User: The target is a bacterial polymerase beta nucleotidyltransferase domain-containing protein.

Target sequence: MQIRERDLKILQAIFSRFASVRRVLLFGSRATGTARRASDIDLAVVAPEMSPSEWTELAEQVEESSIIYRIDLVRLDTLPEGTLKEYILREGIPIYQAGES

Starting nanobody: QVQLVESGGGLVQAGGSLRLSCAASGSISGFKYMGWYRQAPGKQRELVAAISRGGRPLYADSVKGRFTISRDNAKNTVYLQMNSLKPGDTAVYYCNLFITRRGEQLFYWGQGTQVTVSS

Structure prediction before any mutation:
Amino acid sequence: MQIRERDLKILQAIFSRFASVRRVLLFGSRATGTARRASDIDLAVVAPEMSPSEWTELAEQVEESSIIYRIDLVRLDTLPEGTLKEYILREGIPIYQAGES
Amino acid sequence: QVQLVESGGGLVQAGGSLRLSCAASGSISGFKYMGWYRQAPGKQRELVAAISRGGRPLYADSVKGRFTISRDNAKNTVYLQMNSLKPGDTAVYYCNLFITRRGEQLFYWGQGTQVTVSS
Repeated sequence: MQIRERDLKILQAIFSRFASVRRVLLFGSRATGTARRASDIDLAVVAPEMSPSEWTELAEQVEESSIIYRIDLVRLDTLPEGTLKEYILREGIPIYQAGES
Repeated sequence: QVQLVESGGGLVQAGGSLRLSCAASGSISGFKYMGWYRQAPGKQRELVAAISRGGRPLYADSVKGRFTISRDNAKNTVYLQMNSLKPGDTAVYYCNLFITRRGEQLFYWGQGTQVTVSS
């Protein structure tokens, strides 16, 4: 996967602040090894119990981080079956798991 | 405030070709994917093809090698070239626009266009 270790640590620290985040997957070009220089970081978040206000707070913390790349969040648990969900699950690389010590 | 208008559907014999187009009106800032889904009678809607903002195509396994998705950025229009059509491709084809904006996920759908492939 094509993501800097420092950026990964920043993201993991942010996600750890939200108990409702169960899992985060990296997908898109950085997961498939086809990323270009300015490629977005595409993240799929599994948080079935997260409130809308918590989701907004998470998105704001990610946007305000020191990571220089554009980060796009997709909430995976709200995507309908028969959509991009299956392709994200197939290509996605786990970068965060709640309760992993 | 986004509207999607599909065109290009119709009746075609097996082995034939069709080209679908979908034009988006309104602001599509924040879009991640634009593409096509299909729904046959009695089945769930399924992804056919999508193209990312960066231009990377994604295809369902059942259409790889036969369908080609492309996008005209200046017109906010996506095209689906469908070759070597089979009766199993018969469905209503829906244009879809997936946008993410500051914690929101928005799916916009067209009205659908019928594709019928006869043997």

All structures and binding outcomes here are predictions, not measurements.

Numbering each chain sequentially, is the nanobody's Leu58→Ile variant predicted to bind worse than the starting template?

Advisor: No, they're comparable. Both side chains at this CDR2 position rest against the target's Tyr87, so either branched hydrocarbon seems adequate. The template keeps Leu58.

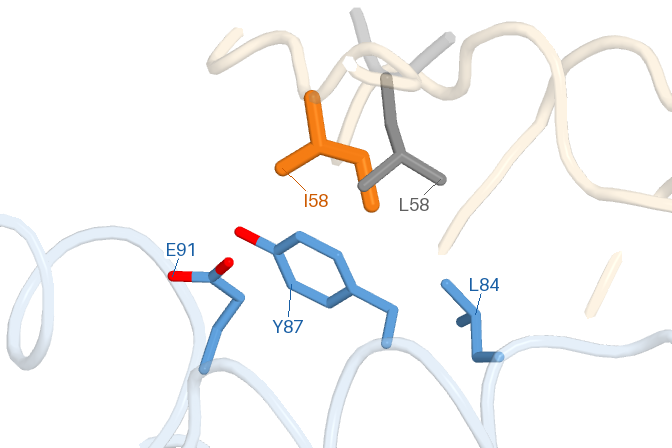
Leu58→Ile near target Leu84, Tyr87 and Glu91, with the old side chain gray, the new one orange and target residues blue. Throughout, dashed lines are the polar contacts of just the one model drawn; the description keeps to bonds found in a majority of the models.

User: Is Thr100→Lys, in CDR3, harmful or helpful to the modelled complex?

Advisor: Roughly neutral, so it isn't kept. Threonine only grazes the target, whereas lysine forms a salt bridge with target Asp72 and hydrogen-bonds to the Leu73 backbone. Losses elsewhere, including binder Arg102's salt bridge to target Glu60, may offset that.

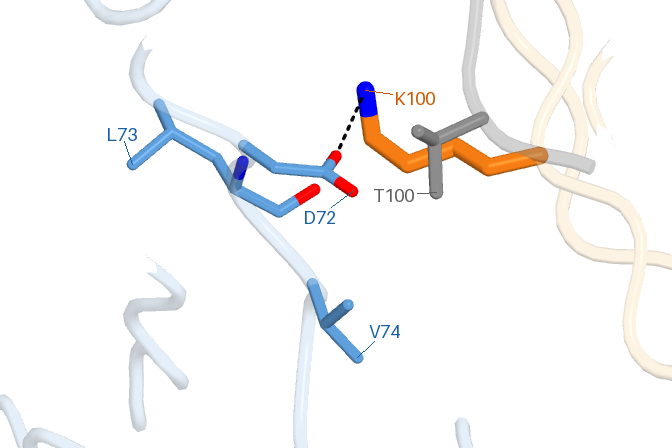
Thr100→Lys beside target Asp72, Leu73 and Val74.

User: In the model, do Arg102→Ile and Gln105→Val together tighten or loosen the complex?

Advisor: They loosen it greatly, leaving no reliable pose. In the template's CDR3, Arg102 pairs with target Glu60 and Glu63, while Gln105 hydrogen-bonds to target Thr78 and the Arg75 backbone. Hydrocarbon side chains can do neither job, though I can't apportion the blame.

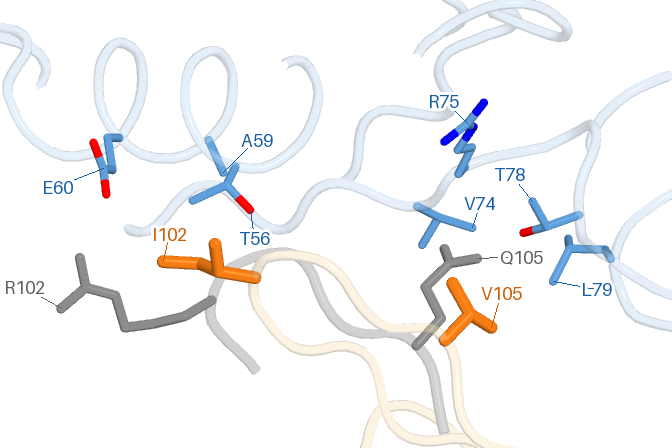
Arg102→Ile and Gln105→Val, with target Glu60, Arg75 and Thr78.

User: How does Gln105→Arg alone affect the predicted favourability of binding?

Advisor: It drops sharply, again without a trustworthy pose. Arginine is longer than glutamine and would bring positive charge near target Arg75, so it plausibly fits this hydrogen-bonding site poorly.

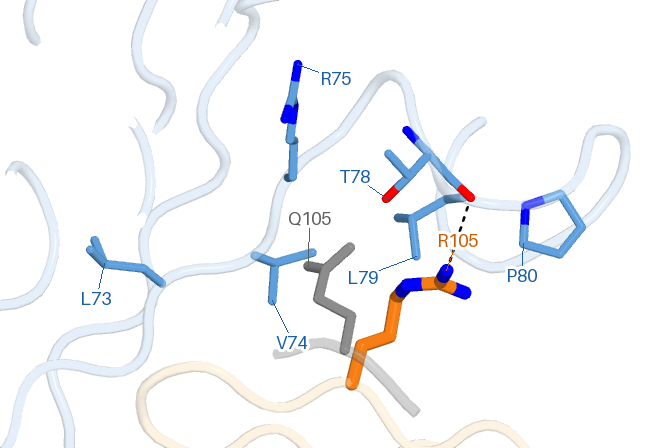
Gln105→Arg near target Val74, Arg75 and Thr78.

User: Would you expect better or worse binding after Gly54→Ser?

Advisor: Neither; it should be similar. This CDR2 position makes no lasting target contact with either residue, so the hydroxyl has no partner. The template stands.

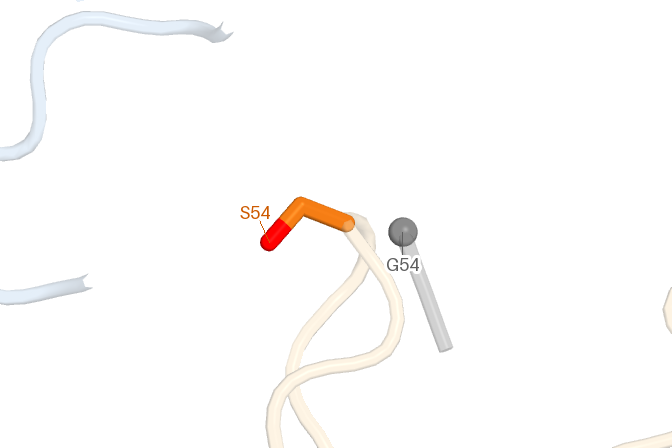
Gly54→Ser, with no target residue close enough to draw.

User: Is the Thr100→Asp variant predicted to bind worse than the template?

Advisor: No, better, and it becomes the template. Aspartate makes no stable target contact itself, but the pose shifts. Binder Lys32 gives up its salt bridge to target Asp42 and hydrogen-bonds to the Leu73 backbone, while binder Tyr33 bonds to Asp42. The benefit seems indirect.

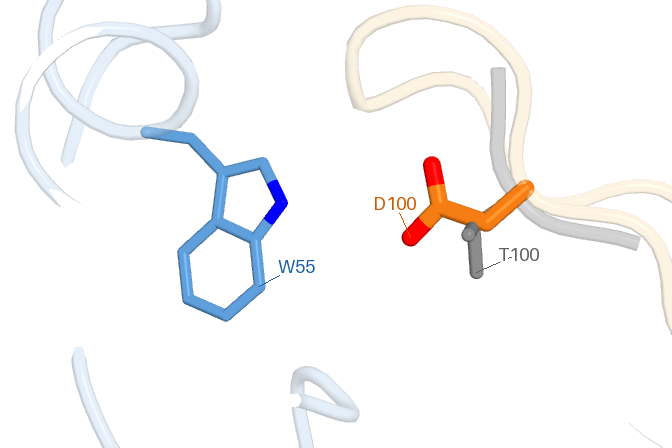
Thr100→Asp near target Trp55, with the old binder laid onto the new pose.

User: Are Tyr59→Met and Gln105→Val together predicted to harm or help?

Advisor: They harm the complex. CDR2 position 59 merely brushes target Tyr87 either way, but Val105 loses glutamine's hydrogen bonds to target Arg75 and Thr78. That is the likelier cause, although the pair doesn't isolate it.

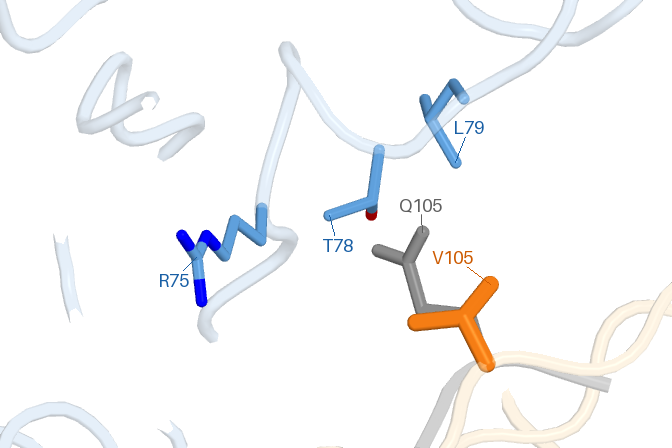
Gln105→Val beside target Arg75, Thr78 and Leu79.

User: Does Ser52→Ile tighten or loosen the modelled complex?

Advisor: It loosens it severely, and no dependable pose emerges. Ser52, in CDR2, has no persistent target contact, so lost contacts don't explain this. Perhaps isoleucine crowds the interface or distorts the loop.

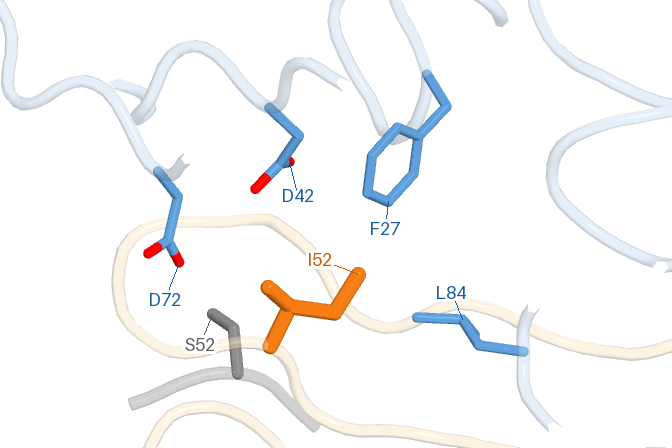
Ser52→Ile laid onto the earlier pose, near target Phe27, Asp42, Asp72 and Leu84.

User: What does Arg56→Lys do to the computed favourability of binding?

Advisor: It is essentially unaffected. This CDR2 arginine hydrogen-bonds to target Ser29; lysine instead lies against Ser39 and Asp40 and forms a salt bridge with Asp42. The charge suits those acids but brings no net gain, so Arg56 stays.

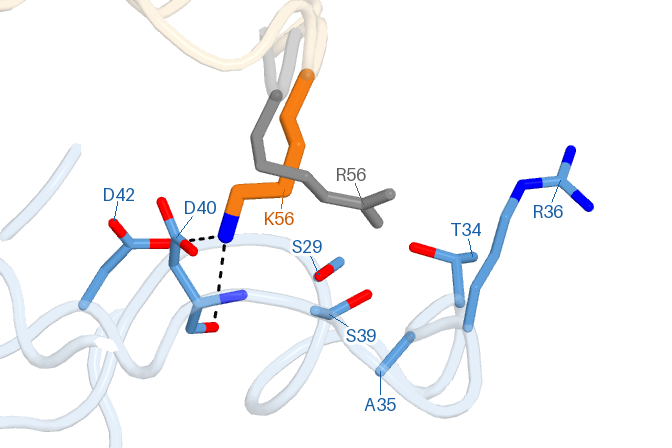
Arg56→Lys among target Ser29, Ser39, Asp40 and Asp42.

User: Should binding be better or worse after Gly54→Met with Phe98→Trp?

Advisor: Worse, in the prediction. Met54 only skims target Asp40. In CDR3, Trp98 adds target Leu84 to phenylalanine's contacts with Val74 and Leu79, but binder Lys32 and Tyr33 lose their hydrogen bonds to target Leu73 and Asp42. Extra bulk at either position could be displacing them.

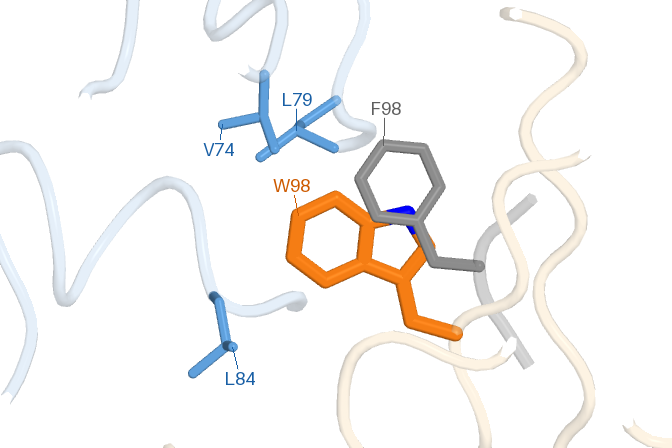
Phe98→Trp against target Val74, Leu79 and Leu84.

User: Is the Phe98→Tyr variant a worse binder in the model?

Advisor: No, it's better, and is the new template. The ring still sits on target Val74 and Leu79, and its hydroxyl reaches the Arg75 backbone, which binder Gln105 stops hydrogen-bonding to. Binder Asp100 also gains a hydrogen bond to target Trp55. Tyrosine apparently suits a greasy patch with a polar edge.

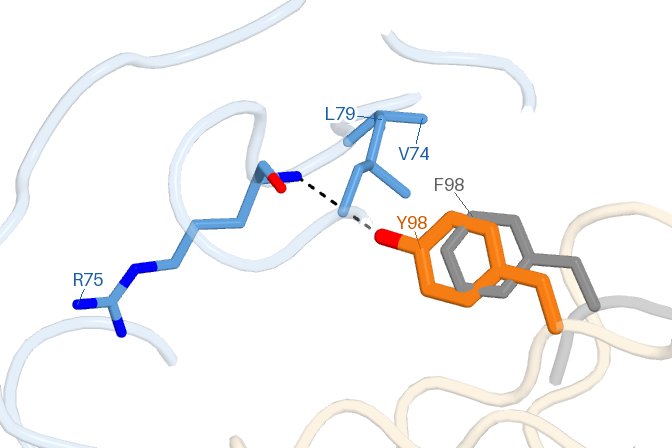
Phe98→Tyr beside target Val74, Arg75 and Leu79.

User: Is Gly103→Val harmful or helpful in the prediction?

Advisor: Very harmful. This CDR3 glycine lightly touches target Pro52, Trp55 and Thr56, while valine only grazes Pro52. Binder Tyr98 and Asp100 both lose their hydrogen bonds to the target, suggesting the loop needs glycine's small size or backbone freedom.

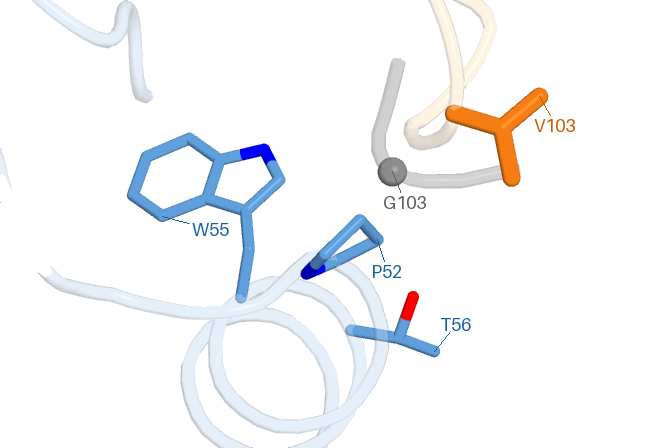
Gly103→Val near target Pro52, Trp55 and Thr56.

User: Do Leu58→Phe and Phe107→Tyr together tighten or loosen the modelled complex?

Advisor: They loosen it. Phe58 reaches beyond target Tyr87 to Phe27 and Gly28, and CDR3's Tyr107 adds hydrogen bonding to target Thr78. However, binder Lys32 loses its bonds to target Asp72 and Leu73, and binder Gln105 its bond to Thr78. The new contacts may come at the expense of better ones, through either substitution.

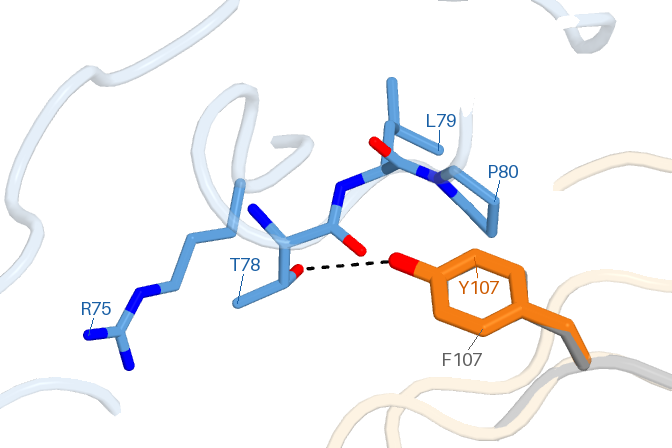
Phe107→Tyr beside target Thr78, Leu79 and Pro80.

User: How is predicted favourability affected by Tyr33→Trp with Arg56→Gln?

Advisor: It goes up, and both enter the template. In CDR1, Trp33 keeps tyrosine's packing on target Phe27 and Leu84, gives up Val74, and hydrogen-bonds to Asp72, a natural partner for its ring NH. Gln56 trades the salt bridge that arginine by now makes with target Asp42 for contact with Asp40. Neither can be credited alone.

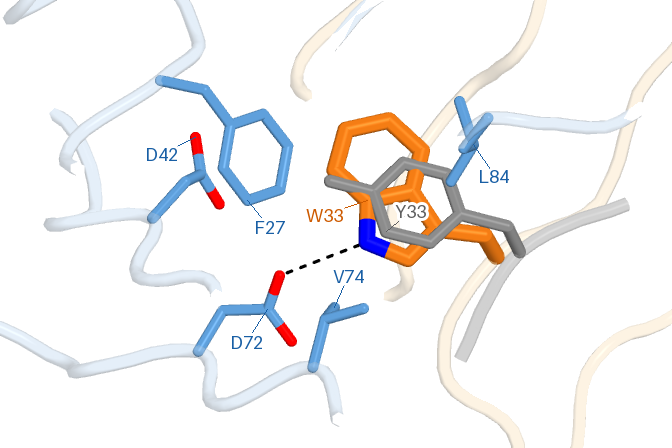
Tyr33→Trp among target Phe27, Asp72, Val74 and Leu84.

User: Would you expect better or worse binding after reverting with Tyr98→Phe?

Advisor: Much worse, so Tyr98 stays. Packing on target Val74 and Leu79 survives, but the hydroxyl's bond to the Arg75 backbone goes, as does binder Asp100's bond to target Trp55. Binder Gln105 reclaims that backbone, apparently without compensating.

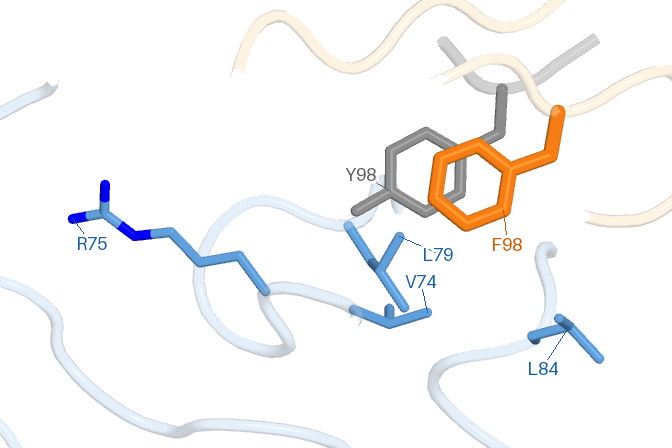
Tyr98→Phe beside target Val74, Arg75 and Leu79.

User: Is the Glu104→Ile variant predicted to bind worse?

Advisor: No, about the same. Both CDR3 side chains lean on target Pro52, which suggests the charge matters little. The template keeps glutamate.

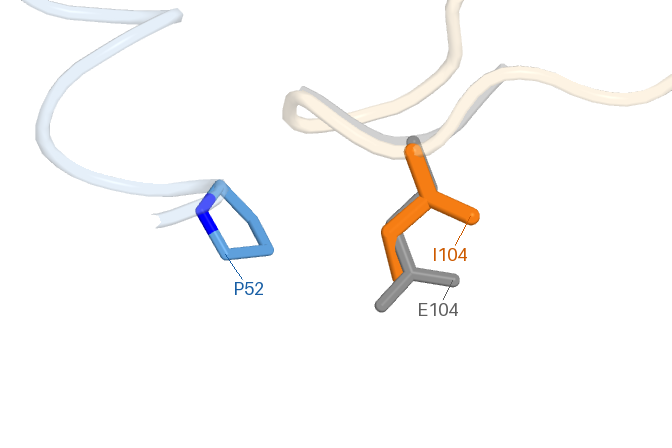
Glu104→Ile against target Pro52.

User: Does Asp100→Asn harm or help the modelled complex?

Advisor: It harms it badly. Despite its similar shape, asparagine loses the hydrogen bond to target Trp55 and just brushes Leu73. A carboxylate is the stronger acceptor for tryptophan's NH, though aspartate helped before that bond appeared, so it may also position the loop.

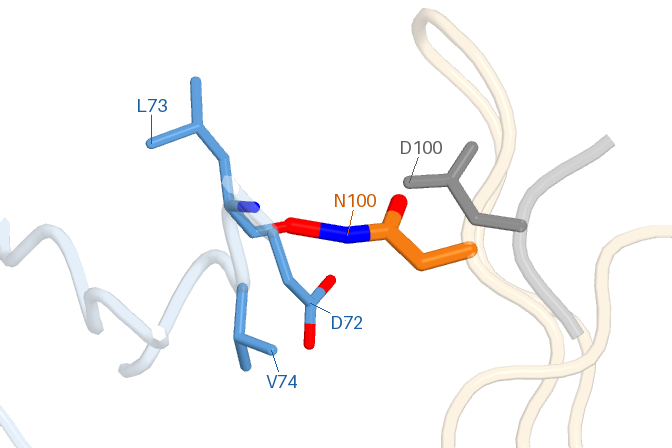
Asp100→Asn near target Asp72, Leu73 and Val74, with the old binder laid onto the new pose.

User: In the model, does Arg53→Ile tighten or loosen the complex?

Advisor: Neither, and it isn't adopted. This CDR2 arginine sits near the like charge of target Arg70. Isoleucine removes that possible repulsion but finds no lasting contact, so the repulsion seems to cost little.

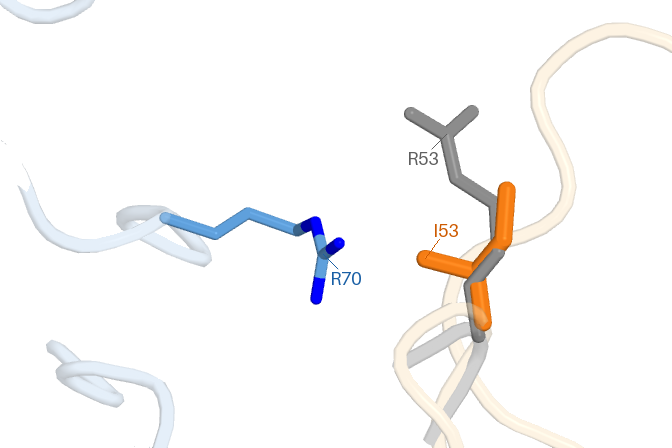
Arg53→Ile near target Arg70.

User: How does Gly54→Ser affect predicted favourability on this template?

Advisor: It is about unchanged. Glycine now grazes target Asp40 and Arg70, and serine hydrogen-bonds to Asp40, perhaps merely replacing a bond to water. Gly54 stays.

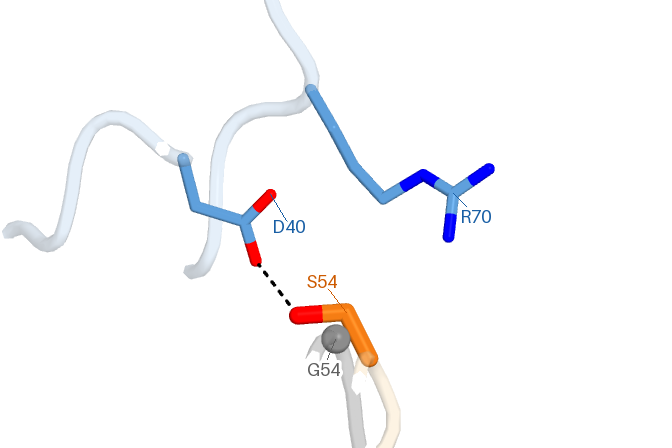
Gly54→Ser beside target Asp40 and Arg70.

User: Which design is best overall, and what does this target want?

Advisor: The template carrying Tyr33→Trp, Arg56→Gln, Phe98→Tyr and Thr100→Asp is predicted to bind far better than the start, with a confidently modelled interface.

Its sequence is: QVQLVESGGGLVQAGGSLRLSCAASGSISGFKWMGWYRQAPGKQRELVAAISRGGQPLYADSVKGRFTISRDNAKNTVYLQMNSLKPGDTAVYYCNLYIDRRGEQLFYWGQGTQVTVSS

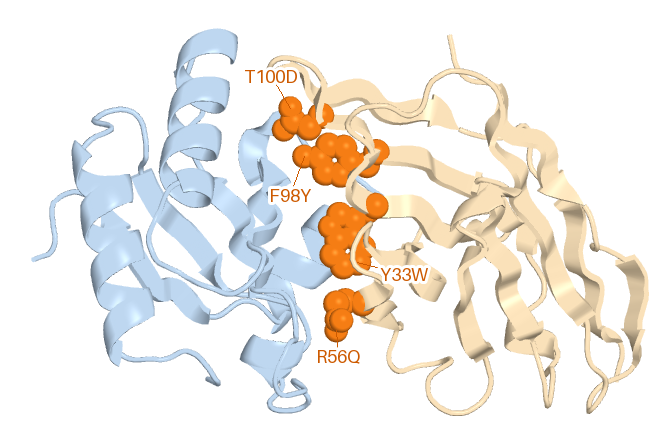
The final complex, with the target pale blue, the binder pale orange and side chains that differ from the start as orange spheres.

The predictions favor aromatic rings on the target's hydrophobic patches, with polar groups meeting nearby partners. Binder Tyr98 covers target Val74 and Leu79 while bonding to the Arg75 backbone. Binder Trp33, tested only alongside Gln56, covers target Phe27 and Leu84 while bonding to Asp72, which also pairs with binder Lys32. Binder Phe107 lies on target Thr78 to Pro80, and framework residues Tyr37, Arg45, Leu47 and Trp109 meet the target between Glu81 and Tyr87.

On the binder, they also favor aspartate at 100 for target Trp55, glycine at 103, glutamine at 105 for target Thr78, small serine at 52, and leucine or isoleucine at 58. Positions 53, 54 and 104 tolerate the single substitutions tried. The predictions argue against bulk at 52 or 103, arginine at 105, removing the hydroxyl at 98 or the charge at 100, and adding contacts that cost existing hydrogen bonds.